Student: The target is a response regulator from Alphaproteobacteria.

Target sequence: MPPNARTKRIFIAEDDRNLLELLTTRLDLAGYATSFGRDGWEALEGIHSTRPAAIVLDVNMPRLDGFGVLRHLRKSPAVSNIPVMMLTARNAPNDIREALALGAKDYLAKPFNDAMLLARVARLLRPRPTAPPIVSNEVLL

Starting antibody Fv: VH: QVQLQESGPGLVKPSETLSLTCTVSGFSVDRHIWHWVRQAPGKGLEWLGVILPDGTTAYNTPFTSRLTISVDTSKNQFSLKLSSVTAADTAVYYCARLAAYPGEHWGQGTLVTVSS VL: EIVLTQSPDFQSVTPKEKVTITCRASQSVGKFVHWYQQKPDQSPKLLIKHTDELESGIPSRFSGSGSGTDFTLTINSLEAEDAATYYCQQYNFLLRTFGQGTKLEIK

Backbone model:
């Protein structure tokens, strides 16, 4: 495999500690830099601060779920074009439909193996068209 | 090193607009979530509002009609305007980054007195 | 609106004693509670994040516990420099809420 002249940063938004460790370890061993957020607000701020090459985003997270993160990302031109892969439960067609409508580029159903993860992340990093128009949301208490 | 510094008039007349600016160094203002908090003399901390990197704002309920938070990326600053002030708005005002990642930063605070 | 109620409002304590401060939320906030220390004329200082995670540089005599609606800050073997006002804060929602504060003084 030819060496990557520039390390790509993958941002991982996941609240399950075991799955987060799995994802970061496997991507690090594959030669990616990684950053993470353990809930939706932590993820949103971390994505803005690190400006990653791609995002792996779980649907179910506390404080702000993965759909809420997607809605906020679409509102900011600085991060709206970053490709997003959603982590979904097996047989979650409504979640997949909503994620795609909000501009996610791909999805990966749990459970998955290393080959599936790495192939999808590599595909995610390929250049893609401009993200859909941004939909404005206001966070209510 | 991240530093936050509040600036603005220390004295504001009733019914006028209180205006403060937070100058940020060490972070880019358009990459983080920023908060304003105040503390009336002898009282507790009161959260006022927040601005997100996408420009979205959220304000504490009593302030929704009077409070505006904005960002000036060119100066690396964010600002607070509170209209129609009264003596009840006399407080120390703090700008802050209240994120759990990578950590919290507070300005030193600036006292604003509302008096004739 | 999430209301945080601290107890006690005020306590005068002898050095080396154990101090317990409680914070009760009006509805569940999970473990999304921070604890702050504030000394006169200073900005608040984060002590404990996410209920029980000690912030870097904070002495191990400080600890936190709780979940849902009931949270506790404990200071084991109080030192003179711990005289301050202590606040809990919920951050379960974007809008933050602080407790009313607990003032500790040294006898």
């Amino acid at each position: 495999m030819p060496p990557n002249a520039r390390t790509k940063r993958i941002f991982i938004a996941e609240d399950d500690r075991n799955l987060l460790e799995l994802l970061t370890t496997r991507l690090d061993l594959a030669g990616y830099a990684t950053s993470f957020g353990r809930d939706g607000w932590e993820a949103l701020e971390g994505i803005h601060s690190t400006r990653p090459a791609a995002i792996v985003l779980d649907v179910n997270m506390p404080r702000l779920d993965g759909f809420g993160v997607l809605r906020h990302l679409r509102k900011s031109p600085a991060v709206s074009n970053i490709p997003v892969m959603m982590l979904t439960a097996r047989n979650a067609p409504n979640d997949i439909r909503e994620a795609l409508a909000l501009g996610a580029k791909d999805y990966l159903a749990k459970p998955f193996n290393d080959a599936m993860l790495l192939a999808r992340v590599a595909r995610l990093l390929r250049p893609r068209p401009t993200a859909p128009p941004i939909v404005s949301n206001e966070v209510l208490l | 090193q991240v530093q936050l510094q509040e600036s603005g008039p220390g004295l504001v007349k009733p019914s006028e607009t209180l205006s403060l600016t937070c100058t940020v160094s060490g972070f880019s203002v358009d990459r983080h979530i920023w908060h304003w908090v105040r503390q009336a003399p002898g009282k507790g901390l009161e959260w006022l509002g927040v601005i997100l990197p996408d420009g979205t704002t959220a304000y504490n309920t009593p302030f929704t009609s009077r409070l505006t938070i904005s960002v000036d990326t060119s100066k690396n600053q964010f600002s607070l305007k509170l209209s129609s002030v009264t003596a009840a708005d006399t407080a120390v005002y703090y700008c802050a980054r209240l994120a759990a990642y990578p950590g919290e930063h507070w300005g030193q605070g600036t006292l604003v007195t509302v008096s004739s | 609106e999430i209301v945080l109620t601290q107890s006690p409002d005020f306590q005068s304590v002898t050095p080396k004693e154990k101090v317990t401060i409680t914070c009760r939320a009006s509805q569940s906030v999970g473990k999304f509670v921070h604890w702050y220390q504030q000394k006169p004329d200073q900005s608040p200082k984060l002590l404990i994040k996410h209920t029980d995670e000690l912030e870097s540089g904070i002495p191990s005599r400080f600890s936190g516990s709780g979940s849902g609606t009931d949270f506790t800050l404990t200071i084991n073997s109080l030192e003179a420099e711990d005289a301050a006002t202590y606040y809990c804060q919920q951050y379960n929602f974007l809008l933050r809420t602080f407790g009313q504060g607990t003032k500790l003084e040294i006898k």

Tutor: All structures and outcomes here are predicted, not measured.

Student: Numbering sequentially along each chain, what does light-chain L95W in CDR-L3 do?

Tutor: It is predicted to be very harmful. Leu95 has no consistent target contact, yet with tryptophan the antibody cannot be placed reliably. Contacts don't explain this, though the bulky ring may distort the loop. The starting design remains the running best.

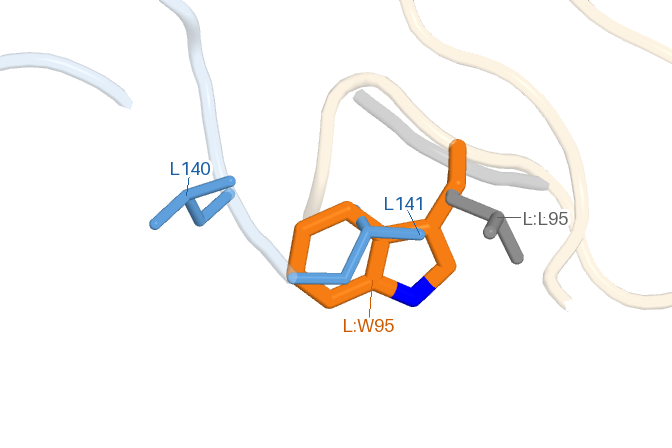
Light-chain L95W overlaid on the earlier pose, with the old side chain gray, the new one orange, and target Leu140 and Leu141 blue. Here and below, any dashes link polar atoms that lie close in one sampled model; the text counts only contacts that most of the models share.

Student: What about heavy-chain A99S in CDR-H3?

Tutor: The modelled interface improves, and the mutation is kept. Alanine only grazes Glu45, on a target helix, whereas serine hydrogen-bonds to it. A small hydroxyl probably suits that carboxylate by supplying a donor with little added bulk.

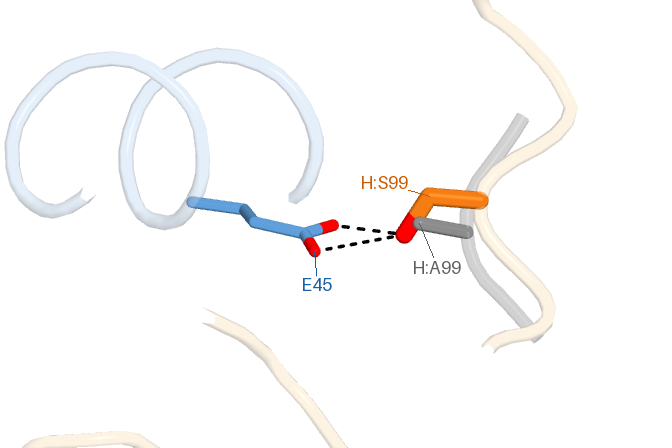
Heavy-chain A99S beside target Glu45.

Student: And heavy-chain D30E in CDR-H1?

Tutor: It is predicted to be harmless, with no real gain, so Asp30 stays. Either acid just brushes target His48 and Arg51. Elsewhere, heavy-chain Asp54 picks up a salt bridge to target Lys75, without evident benefit.

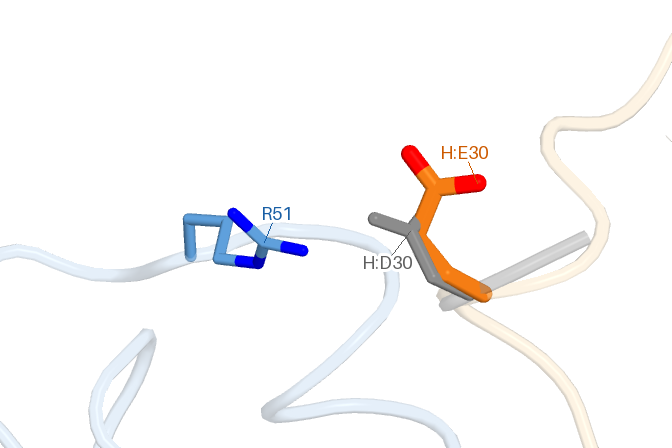
Heavy-chain D30E with target Arg51.

Student: How does light-chain F93Q in CDR-L3 fare?

Tutor: This variant is expected to be a stronger binder and becomes the running best. Both residues hardly reach target Arg63, so the contacts offer no explanation. Perhaps a polar side chain suits this peripheral spot better than an oily ring.

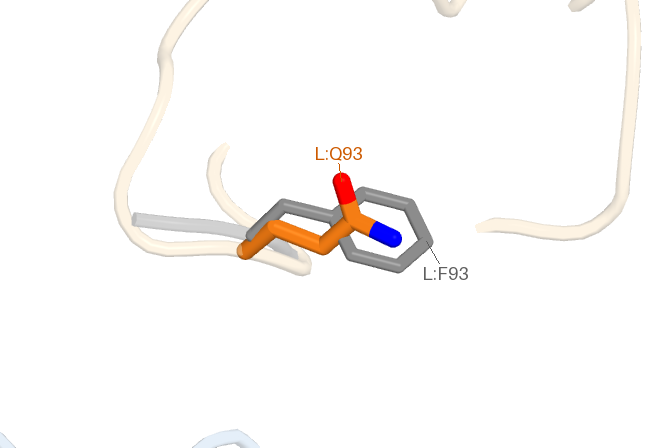
Light-chain F93Q, with no target residue near enough to draw.

Student: What happens with heavy-chain S99G?

Tutor: It is predicted to destabilize the complex severely, so Ser99 stays. The hydroxyl that bonds to target Glu45 is gone, and no trustworthy binding arrangement emerges. Alanine also lacks that hydroxyl yet supports a complex, so glycine's flexibility may additionally unsettle CDR-H3.

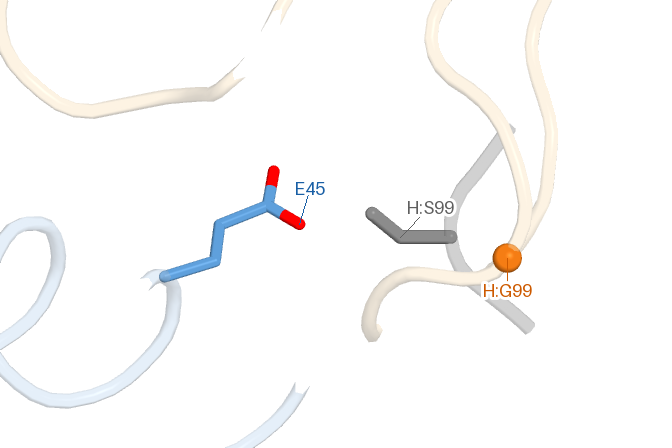
Heavy-chain S99G superimposed on the earlier pose, near target Glu45.

Student: And heavy-chain S99E?

Tutor: The modelled interface deteriorates sharply, and the mutation is dropped. Where serine donates a hydrogen bond to target Glu45, glutamate would bring a longer side chain of like charge. Repulsion or crowding could be why the antibody's placement becomes uncertain.

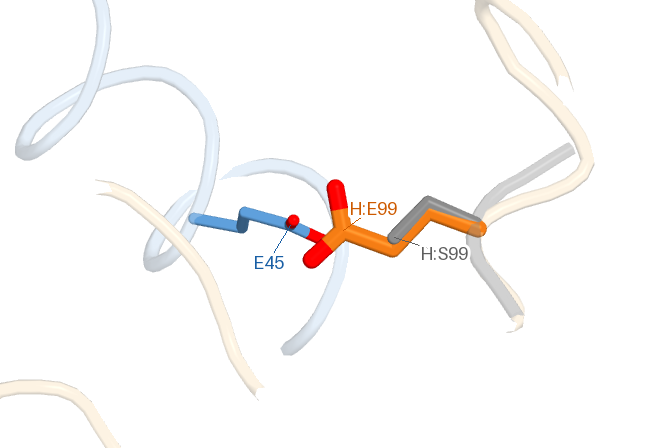
Heavy-chain S99E laid over the earlier pose, with target Glu45.

Student: What does heavy-chain L52S do in CDR-H2?

Tutor: It is predicted to diminish binding greatly, so Leu52 is retained. Leucine rests against target Trp41, while the serine variant has no dependable docked position. Serine is probably too small and polar to cover the indole ring or support the surrounding loop.

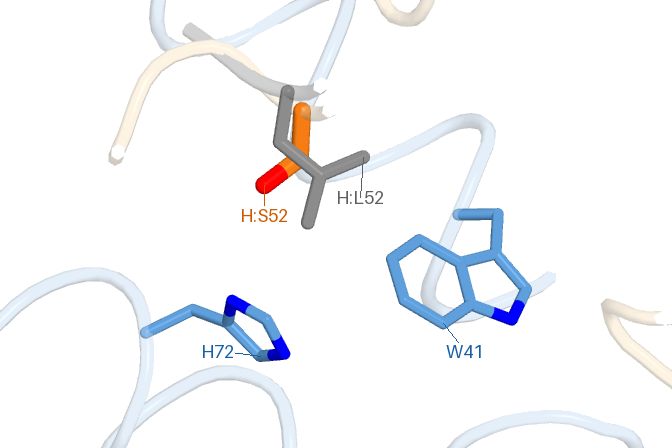
Heavy-chain L52S overlaid on the earlier pose, with target Trp41 and His72.

Student: How about light-chain N92L in CDR-L3?

Tutor: That mutation is predicted to be helpful and joins the running best. Asparagine and leucine each make only glancing contact with target Arg63, leaving the gain unexplained.

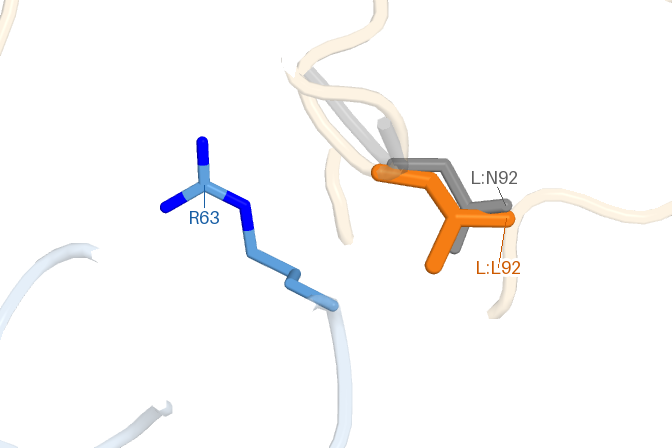
Light-chain N92L beside target Arg63.

Student: What comes of heavy-chain I33F in CDR-H1?

Tutor: It is predicted to boost binding and is carried forward. Isoleucine lies against target Glu45 and makes a backbone hydrogen bond to it. Phenylalanine keeps both interactions and also reaches target Trp41 and Leu44, suggesting that its ring covers a hydrophobic patch on the helix.

Its neighbours adjust too. Heavy-chain Arg31 gains a backbone-to-backbone hydrogen bond with target Ser49, and target His72 gains a hydrogen bond from heavy-chain Asp54 and contact with heavy-chain Thr56. Meanwhile, target Glu45 loses its packing with heavy-chain His32 and its salt bridge with heavy-chain Arg97.

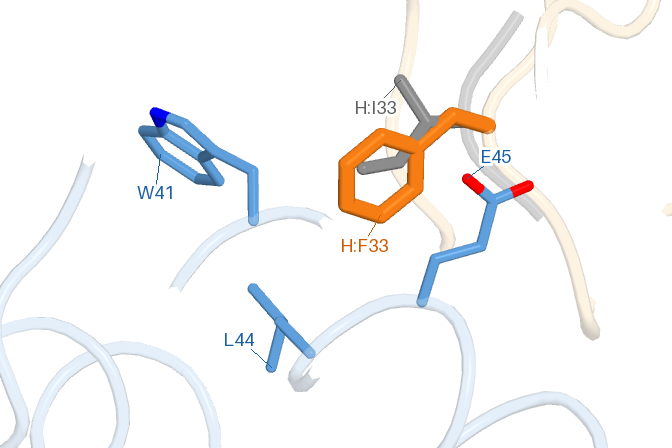
Heavy-chain I33F with target Trp41, Leu44 and Glu45.

Student: And heavy-chain F33K at the same position?

Tutor: This variant is expected to be a far weaker binder, so Phe33 stays. No convincing complex forms in the prediction. Lysine might seem a partner for target Glu45, but it removes the ring against Trp41 and Leu44 and would probably bury a charge on that oily surface.

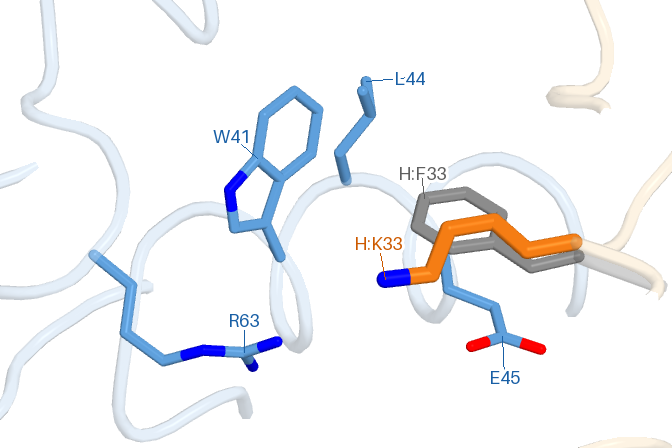
Heavy-chain F33K superimposed on the earlier pose, with target Trp41, Leu44, Glu45 and Arg63.

Student: What is the effect of light-chain F32Y in CDR-L1?

Tutor: Predicted binding is essentially unchanged, and the running best keeps Phe32. Both rings sit against target Pro62 and Arg63, although tyrosine loses the contact with Asp39. The shared aromatic ring seems sufficient for this target loop.

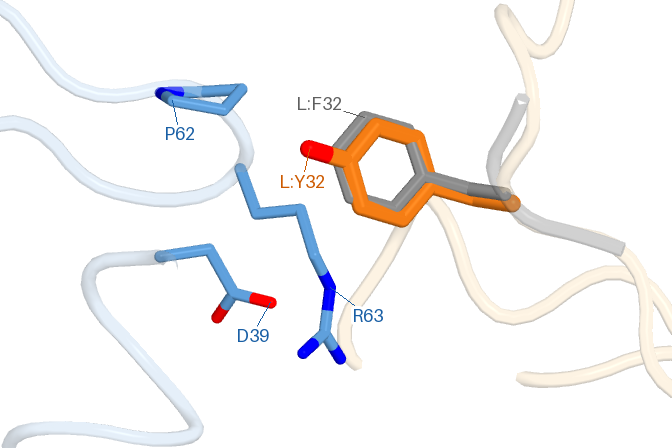
Light-chain F32Y with target Asp39, Pro62 and Arg63.

Student: What about light-chain L92E?

Tutor: The modelled interface holds about level, so Leu92 remains. In the running best, its backbone now hydrogen-bonds to target Arg63. Glutamate merely skims that arginine, forming no salt bridge, while heavy-chain Ala100 gains contact with target Glu42. Since an acid does as well as leucine, hydrophobicity is unlikely to explain leucine's advantage over asparagine.

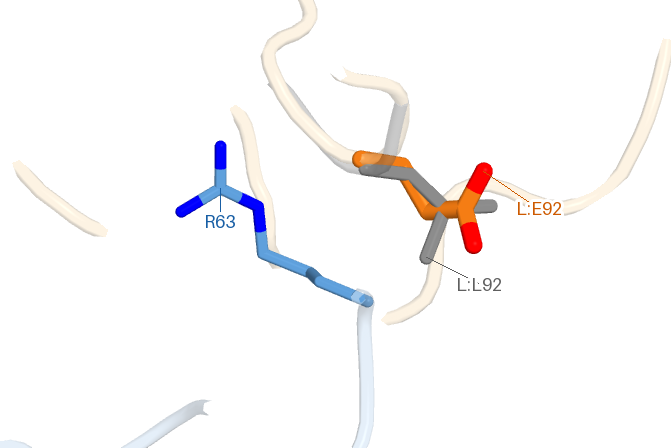
Light-chain L92E beside target Arg63.

Student: And light-chain Q93T next door?

Tutor: It is predicted to be harmless but no better, and Gln93 stays. Glutamine scarcely meets target Arg63, whereas threonine makes a backbone hydrogen bond to it as light-chain Leu92 loses its own. Heavy-chain Asp30 also gains a salt bridge with target Arg51. The tie fits the idea that this position favors polar residues.

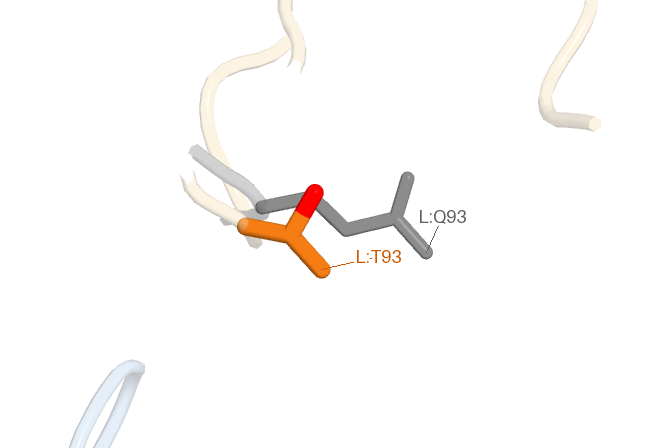
Light-chain Q93T, with no target residue close enough to show.

Student: How does heavy-chain D54S in CDR-H2 turn out?

Tutor: This variant is expected to bind about equally well, leaving the running best as it is. Serine still lies against target Lys75 but lacks aspartate's hydrogen bond to His72. Heavy-chain Thr56 loses its contacts with both, so that polar network appears dispensable. Heavy-chain Leu52 also comes away from target Trp41, hinting that leucine matters there for more than that contact.

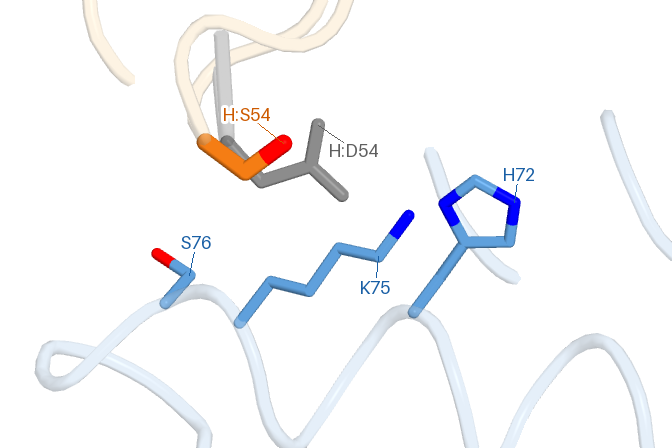
Heavy-chain D54S with target His72, Lys75 and Ser76.

Student: What does heavy-chain P53Y do in that loop?

Tutor: It is predicted to destabilize the complex greatly and is not kept. Proline sits against target His48, and tyrosine reaches Leu44 as well. Heavy-chain Asp30 gains a salt bridge to target Arg51, and heavy-chain His32 gains packing with target Glu45. However, heavy-chain Asp54 loses target His72 and Lys75, and heavy-chain Thr56 loses His72. Similar losses are tolerated with D54S, so tyrosine's bulk or the loss of proline's rigidity is the likelier cause.

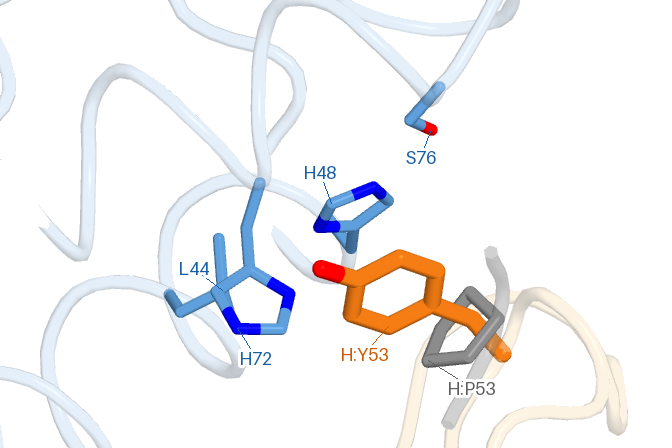
Heavy-chain P53Y with target Leu44, His48, His72 and Ser76.

Student: Which design is best overall?

Tutor: The one combining heavy-chain I33F and A99S with light-chain N92L and F93Q. It is expected to be a much stronger binder than the start, and its interface is predicted with confidence.

Its sequence: VH: QVQLQESGPGLVKPSETLSLTCTVSGFSVDRHFWHWVRQAPGKGLEWLGVILPDGTTAYNTPFTSRLTISVDTSKNQFSLKLSSVTAADTAVYYCARLSAYPGEHWGQGTLVTVSS VL: EIVLTQSPDFQSVTPKEKVTITCRASQSVGKFVHWYQQKPDQSPKLLIKHTDELESGIPSRFSGSGSGTDFTLTINSLEAEDAATYYCQQYLQLLRTFGQGTKLEIK

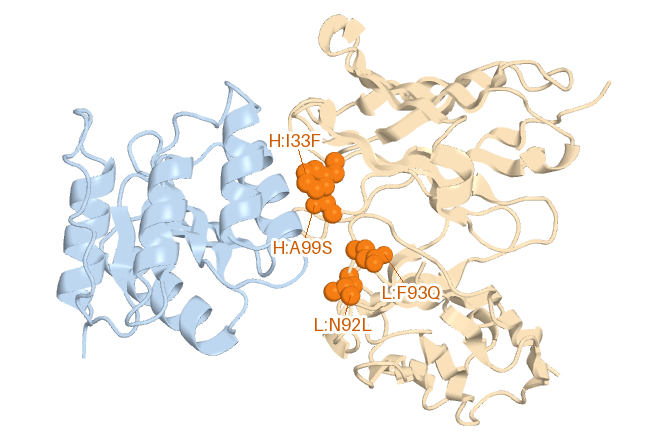
The whole final complex, with the target pale blue, the binder pale orange and side chains that differ from the start as orange spheres.

Student: What does this target want from a binder?

Tutor: The predictions favor a close fit to the target helix bearing Trp41, Leu44, Glu45 and His48. On the heavy chain, that means an aromatic ring at 33, leucine at 52 and compact proline at 53, with His32 and a small hydroxyl at 99 hydrogen-bonding to target Glu45. Light-chain Leu94 also covers target Trp41, while aromatic residues at light-chain 32 and 91 meet the target loop around Arg63.

There is more freedom at the edges: leucine or glutamate at light-chain 92, glutamine or threonine at light-chain 93, either acid at heavy-chain 30, and aspartate or serine at heavy-chain 54. The predictions argue against glycine or glutamate at heavy-chain 99, lysine at heavy-chain 33, serine at heavy-chain 52, and bulky rings at heavy-chain 53 or light-chain 95.